# Substitutions in a nanobody against a DSBA-like protein

The target is a DSBA-like thioredoxin domain-containing protein from Pontibacter.

Target sequence: MENKKHDLLDVIHLIYVMDPMCSWCYGFAPVIKQLVAENEDKMQFKLVMGGLRPGTENPLEEQMKEGIKQHWQDVEKITEQPFDYDFFDRDDFVYDTEPACRAVVTVRYLKPEQELKMAEAVQSAFYAKNNDVTRPEVLASIATSLGLEEEEFLEKFNSEEMQEKTKQDFTIARHLQATAFPSLYLLNGTSIHLINRGYRPYDGMKAHLERVLRELAPDQNPLGD

Starting nanobody, numbered sequentially along the chain: QLQLVESGGGLVQPGGSLRLSCEASGFTVSTASMGWYRQAPGKQRELVAFIYRSGSTEYADSVKGRFTISRDNAKNTVYLQMNSLRPEDTAIYYCAAVIISIRDFGVYWGKGTPVTVSS

A model of the two together, with the target as the first chain:
């Protein structure tokens, strides 16, 4: 039982607002993974589901598919993340992002150390392998690959509690004014600092994070050079 | 410990008025976004009114012009003034706080106060 973490971990949180079915979040996945790993001794990490298209009921129309395909191509060009374009051969796909978000939130409550890995695995299943991550059985298969028990996951995933907790994530994202995904914030006490809205490659994001951290410590040596 | 305690609910005639109060403890209401939600029997909980940290407000279309949310920082309390009440306003009204801080991160709810609008 971790009942006490202090020093920087008790003072600073890194808040990441994303949706597993957002292509730029998939492009950002290697960047955030590296940033989290490099800063785990300095700050706590908070993942927030943003809700790109929660509860959408209408299938994708062909013109919308063309726009989404262009976004995937742009992400691939910039990030070199793998994409399975056979996705665009699906007919009548309903691009509802709530189930994938709720799966990540469910892992948060069942096995919190796997939360980010669940988001990453859902992204990879959707973008790289053309799996339909709107389906509970697909999400459960991903969760079991991370060490969760299938029946326990599905029972929790289907609960009203997890539906409500997922909506709470969307409410938090709205109040952070996360109007685009990915979005990254630094929380110090009650002070919220935007690091970046949208995709940024690792070197640029790291530099921006370090600049924001220096601004939180006003006694530090100002940048002179 | 974070707590939200609603009060001021009750039975009221159509066309009447009621003021709900939500007293907060364990945090300062000015550092949070605060809202009123309601849940009628057999229905999903829905947003009624919201006040952001900035003081900006937002209302459901069904209550716009009849309900007013306000905040009293000195009393650490949020109010919902409900005027021109209708039978369809009958519900349990819940206070909510969106708190984003190192200590407390999430959406926190009171236990609710019932409002019945009936002859």
């Amino acid at each position: 039982m971790e009942n006490k973490k202090h020093d920087l971990l008790d003072v600073i949180h890194l808040i990441y607002v994303m949706d597993p079915m957002c292509s730029w979040c998939y492009g950002f996945a290697p960047v955030i993974k590296q940033l989290v790993a490099e800063n785990e001794d300095k700050m706590q990490f908070k993942l927030v589901m943003g809700g790109l298209r929660p509860g959408t009921e209408n299938p994708l129309e062909e013109q919308m598919k063309e726009g989404i395909k262009q976004h995937w191509q742009d992400v691939e060009k910039i990030t070199e993340q793998p994409f399975d374009y056979d996705f665009f051969d699906r007919d009548d796909f309903v691009y509802d992002t709530e189930p994938a978000c709720r799966a990540v939130v469910t892992v948060r409550y069942l096995k919190p150390e796997q939360e980010l890995k669940m988001a990453e695995a859902v992204q990879s299943a959707f973008y790289a392998k053309n799996n339909d991550v709107t389906r509970p059985e697909v999400l459960a298969s991903i969760a079991t690959s991370l060490g969760l028990e299938e029946e326990e996951f599905l029972e929790k995933f289907n609960s009203e509690e997890m539906q409500e907790k997922t909506k709470q994530d969307f409410t938090i994202a709205r109040h952070l004014q996360a109007t685009a995904f990915p979005s990254l914030y630094l929380l110090n006490g009650t002070s919220i600092h935007l690091i970046n809205r949208g995709y940024r490659p690792y070197d640029g994001m790291k530099a921006h994070l370090e600049r924001v951290l220096r601004e939180l410590a006003p006694d530090q040596n100002p940048l002179g050079d | 410990q974070l707590q939200l305690v609603e009060s001021g609910g009750g039975l009221v005639q159509p066309g009447g008025s009621l003021r709900l109060s939500c007293e907060a403890s364990g945090f300062t209401v000015s550092t949070a976004s605060m809202g009123w939600y309601r849940q009628a029997p057999g229905k999903q909980r829905e947003l009624v009114a919201f006040i952001y940290r900035s003081g900006s407000t937002e209302y459901a279309d069904s209550v716009k012009g009849r309900f007013t949310i306000s905040r009293d920082n000195a009393k650490n309390t949020v109010y919902l003034q409900m005027n021109s009440l209708r039978p369809e306003d009958t519900a349990i009204y819940y206070c909510a706080a969106v708190i984003i801080s190192i200590r407390d991160f999430g959406v926190y709810w009171g236990k609710g106060t019932p409002v019945t609008v009936s002859s």

All structures and outcomes here are computed predictions, untested by experiment.

## 1. I99D+I102N

With I99D+I102N, both in CDR3, predicted binding is greatly reduced. In the starting design, Ile99 makes no lasting target contact, while Ile102 lies against target Val11, Ile12, His13 and Leu187 and shares a backbone hydrogen bond with target Gly189. The candidate cannot be placed reliably on the target, and the effects of its two polar substitutions cannot be separated. The starting design remains the template.

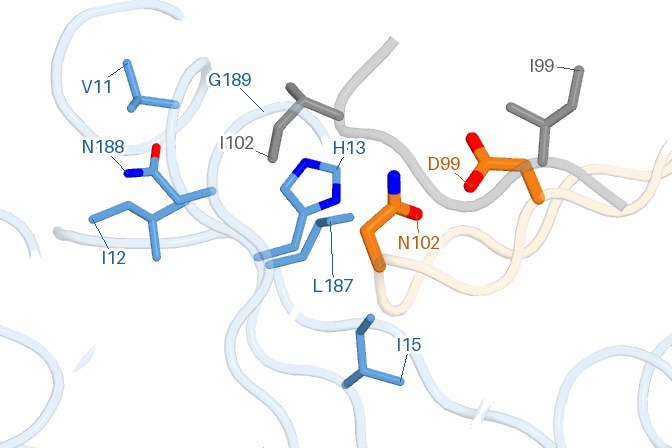
I99D+I102N laid onto the earlier design's pose, with old side chains in gray, new ones in orange and target residues, including Val11, His13 and Leu187, in blue. In every panel, a dashed line is a polar contact in that particular model; a bond that most other predictions lack is treated as absent in the text.

## 2. R53K

R53K, in CDR2, leaves predicted binding essentially unchanged. Arg53 only grazes target Thr190 and Ile192, whereas Lys53 keeps the positive charge and donates a hydrogen bond to the Thr190 backbone. That bond brings no evident advantage, and the template keeps arginine.

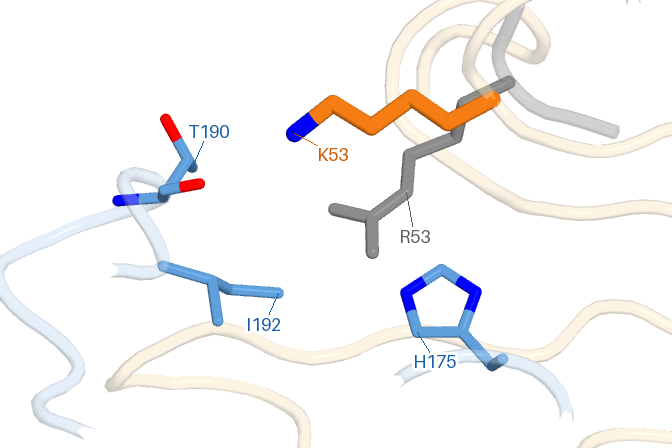
R53K beside target His175, Thr190 and Ile192.

## 3. R53K+V107D

The R53K+V107D candidate is a much poorer predicted binder and is dropped. Val107 in CDR3 rests on target helix residues Gln168 and Thr171, but no dependable complex emerges after the substitutions. Since R53K alone is neutral, V107D is the likely cause, perhaps because a carboxylate is costly to shield from water where valine sat.

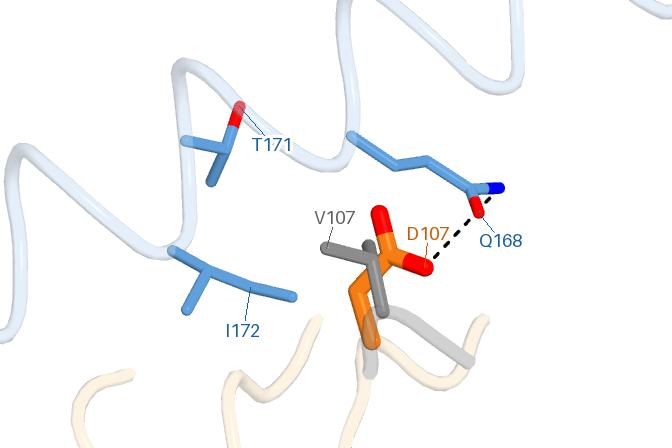
V107D with target Gln168, Thr171 and Ile172.

## 4. I102T

Predicted binding is improved by I102T. This CDR3 residue gives up target Ile12 but keeps its contacts with target Val11, His13 and Leu187, along with the backbone hydrogen bond to Gly189. In CDR1, binder Ser33 gains a hydrogen bond to target His175. Threonine is branched like isoleucine but smaller and more polar, which may suit a site bordered by histidine and loop backbone. This candidate becomes the template.

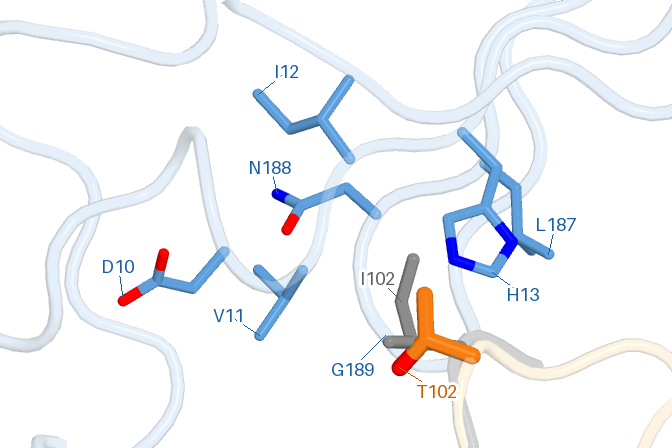
I102T among target Val11, Ile12, His13, Leu187 and Gly189.

## 5. R53N+E58W

R53N+E58W, both in CDR2, gives a far poorer predicted binder. In the current template, Arg53 leans on target His175 and hydrogen-bonds to the backbone of target Thr190; the shorter Asn53 merely brushes Thr190. Binder position 58 has only marginal contact with target Arg174, before and after. Lost reach at 53 or the replacement of an acid near Arg174 could be responsible, and neither substitution is kept.

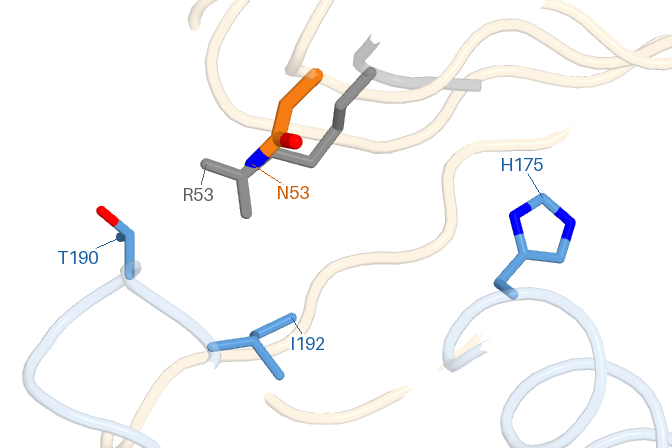
R53N near target His175, Thr190 and Ile192.

## 6. V98Y

V98Y reduces predicted binding. Val98 in CDR3 sits against target Ile172 and His175, and tyrosine spreads further along that helix to Gln168 and Thr171. Meanwhile binder Ile100 loses target Ile172, and binder Val107 loses target Thr171. The ring seems to take space from its neighbours, and valine stays in the template.

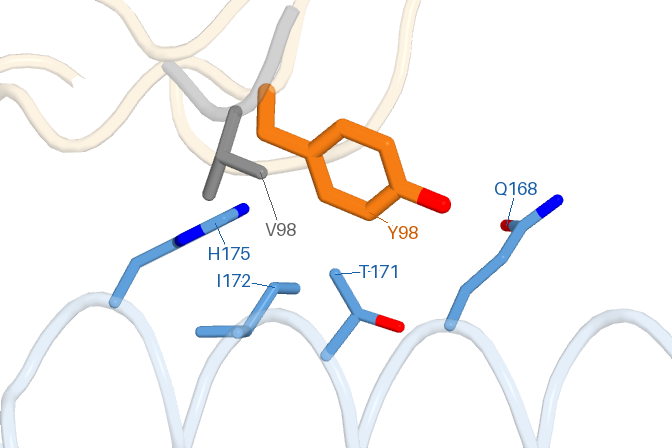
V98Y along target Gln168, Thr171, Ile172 and His175.

## 7. I99E+T102P

Predicted binding is sharply reduced with I99E+T102P, and the template is retained. The candidate has no trustworthy placement from which to read new contacts. Proline restricts the backbone and lacks an amide hydrogen, so it may disrupt the backbone pairing of binder Thr102 with target Gly189. As in candidate 1, however, an acid at binder position 99 could also be to blame.

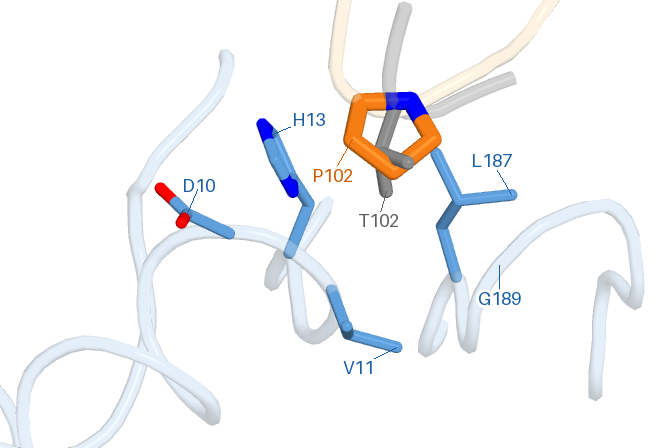
T102P with target Val11, His13, Leu187 and Gly189.

## 8. I100V

I100V makes a better predicted binder and is carried forward. The shorter CDR3 side chain still touches target His175, Leu187 and Ile192, while letting go of Ile172 and Leu176. Binder Arg45, in the framework, gains a salt bridge with target Glu164, and binder Val98 reaches target Thr171. Removing one carbon may let the nanobody settle more comfortably while preserving hydrophobic contact.

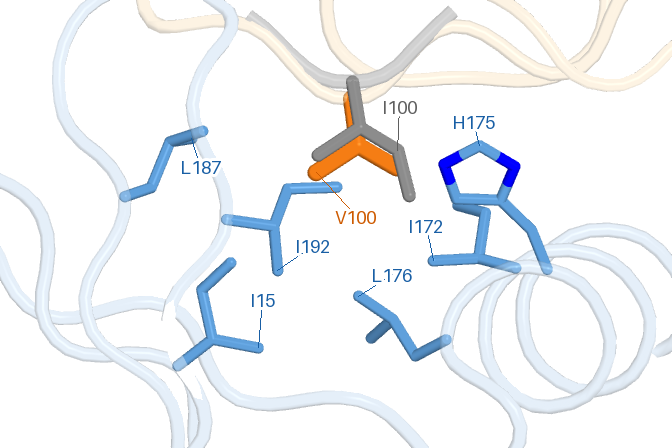
I100V amid target Ile172, His175, Leu176, Leu187 and Ile192.

## 9. F50G

With F50G, in CDR2, the candidate is a much poorer predicted binder. The Phe50 ring lies against target Arg174, and glycine has no side chain to replace it. Binder Tyr52 picks up target His175, while binder Val98 loses target Thr171. The missing aromatic surface probably matters, and glycine may also loosen the local backbone. Phe50 is kept.

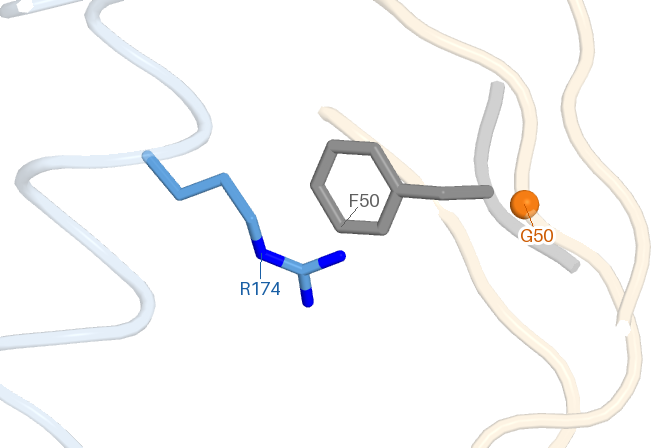
F50G next to target Arg174.

## 10. E58D+F105W

E58D+F105W improves predicted binding, and both substitutions enter the template. Asp58 maintains the salt bridge to target Arg174 on a shorter side chain. In CDR3, Trp105 covers the same target residues as phenylalanine: Ile15, Lys46, Val48, Ile172 and Leu187. Binder Leu47 now meets target Arg174 and binder Phe50 adds target His175, though binder Val98 loses target Thr171. The larger ring may fill this mostly hydrophobic patch more fully, but neither substitution is tested alone.

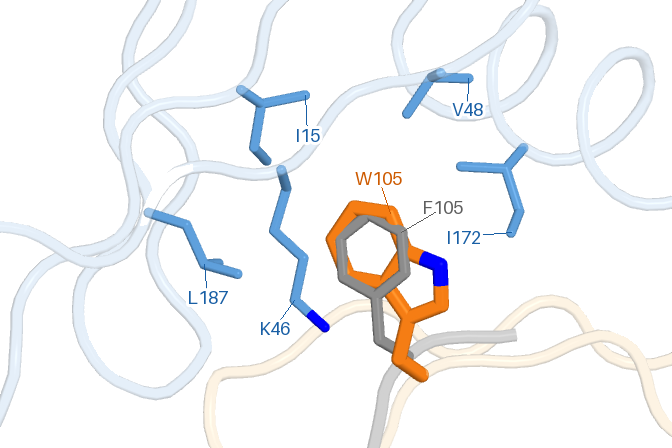
F105W against target Ile15, Lys46, Val48, Ile172 and Leu187.

## 11. S101T

Predicted binding is about the same with S101T. Serine and threonine at this CDR3 position both contact target Thr190, although binder Val100 loses target Leu187 in the candidate. An added methyl group appears tolerable but offers no benefit, so Ser101 remains.

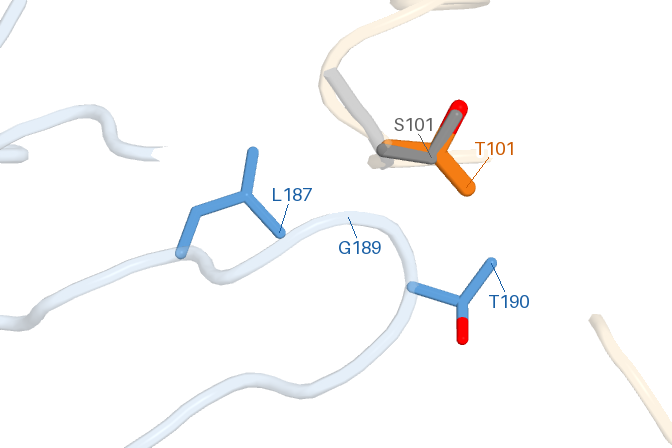
S101T beside target Leu187, Gly189 and Thr190.

## 12. F50M

F50M strongly reduces predicted binding and is not adopted. Phe50 contacts target Arg174 and His175, whereas methionine hardly reaches Arg174. The salt bridges from binder Asp58 to target Arg174 and from binder Arg45 to target Glu164 also disappear. Taken with F50G, this suggests that the site needs a flat, rigid ring, which a flexible hydrophobic chain cannot imitate.

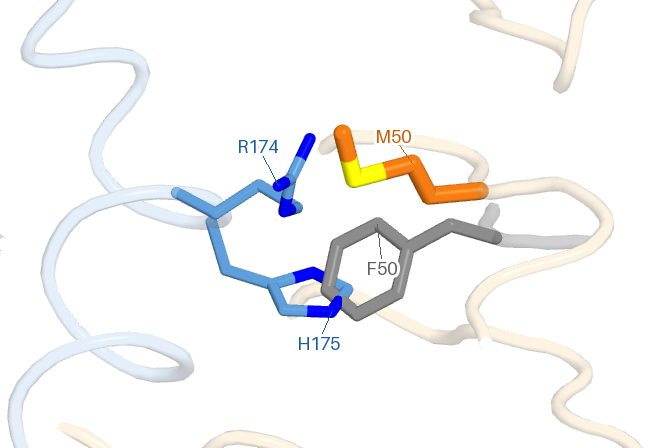
F50M with target Arg174 and His175.

## 13. S101V

The S101V candidate is a far poorer predicted binder, leaving the template as it is. Val101 still touches target Thr190, but binder Thr102 comes away from target His13 and Leu187, and binder Arg45 loses its salt bridge. Because the similarly shaped threonine is tolerated, loss of the hydroxyl is a likelier cause than size, although the contacts show no specific role for that group.

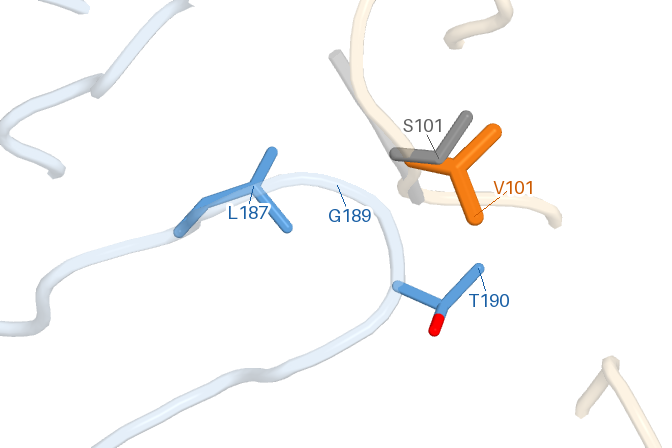
S101V near target Leu187, Gly189 and Thr190.

## 14. R53I

R53I has no appreciable effect on predicted binding. Isoleucine preserves the contact with target His175 but cannot make arginine's hydrogen bond to the backbone of target Thr190. Together with R53K, this implies that neither that bond nor the positive charge is essential. The template continues with Arg53.

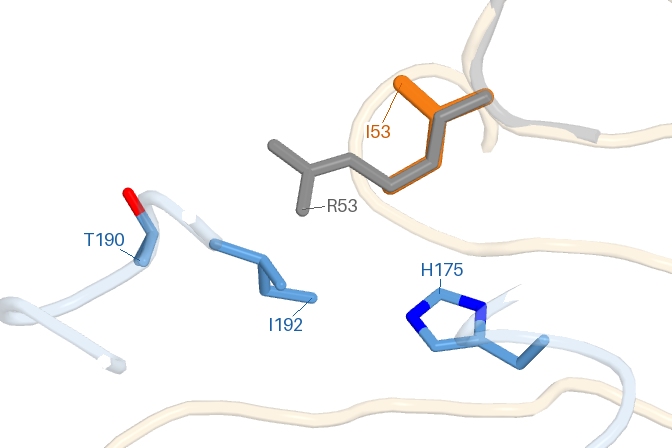
R53I alongside target His175, Thr190 and Ile192.

## 15. V100I

The reversion V100I gives a poorer predicted binder. Isoleucine regains target Ile172 while keeping His175, Leu187 and Ile192, and binder Thr102 adds a hydrogen bond to the backbone of target Gly189. These gains do not explain the outcome, but it agrees with candidate 8 in favouring valine, which is retained.

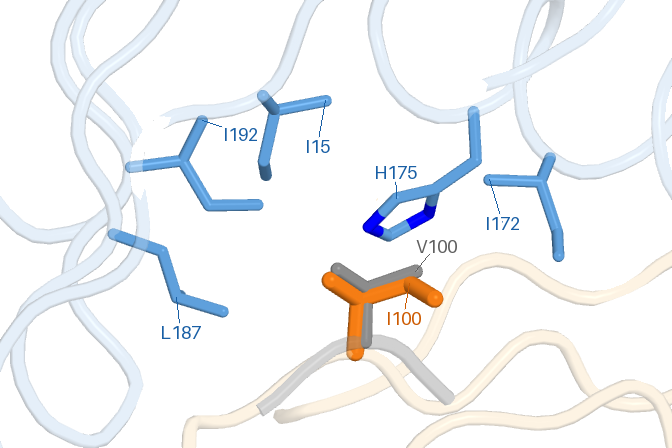
V100I among target Ile172, His175, Leu187 and Ile192.

## The final design and what the target favours

The best design is candidate 10, carrying E58D+I100V+I102T+F105W. It is a far better predicted binder than the starting nanobody, and its interface is modelled with confidence.

Final sequence: QLQLVESGGGLVQPGGSLRLSCEASGFTVSTASMGWYRQAPGKQRELVAFIYRSGSTDYADSVKGRFTISRDNAKNTVYLQMNSLRPEDTAIYYCAAVIVSTRDWGVYWGKGTPVTVSS

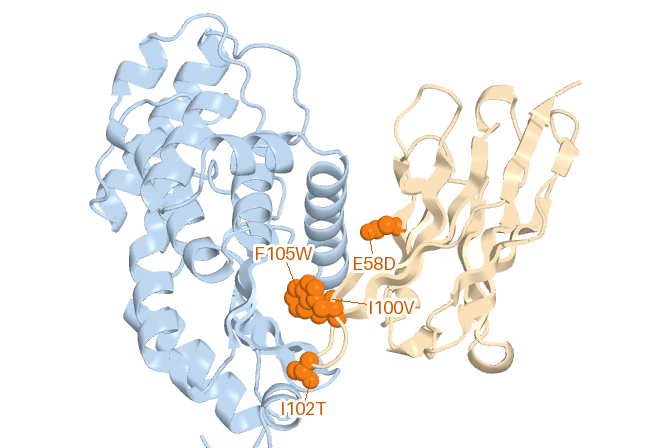
The whole final complex, with the target in pale blue, the binder in pale orange and side chains that differ from the start as orange spheres.

The predictions favour a CDR3 that lays a large aromatic residue, here Trp105, on the target patch around Ile15, Val48, Ile172 and Leu187. Compact hydrophobic side chains accompany it: binder Val98 and Val107 against the helix, and Val100 between target His175, Leu187 and Ile192. Small hydroxyl-bearing residues are preferred beside target Gly189 and Thr190, with serine or threonine at binder position 101 and threonine at 102, whose backbone pairs with Gly189.

Outside CDR3, the models favour phenylalanine at binder position 50, against target Arg174 and His175. The best design also pairs binder Asp58 with target Arg174 and binder Arg45 with target Glu164, while binder position 53 accepts arginine, lysine or isoleucine.

The predictions argue against extra bulk at binder positions 98 and 100, removal of the ring at 50, valine at 101 and probably an acid at 107. Acids at 99, asparagine or proline at 102, Asn53 and Trp58 are suspect, but appear only in paired substitutions.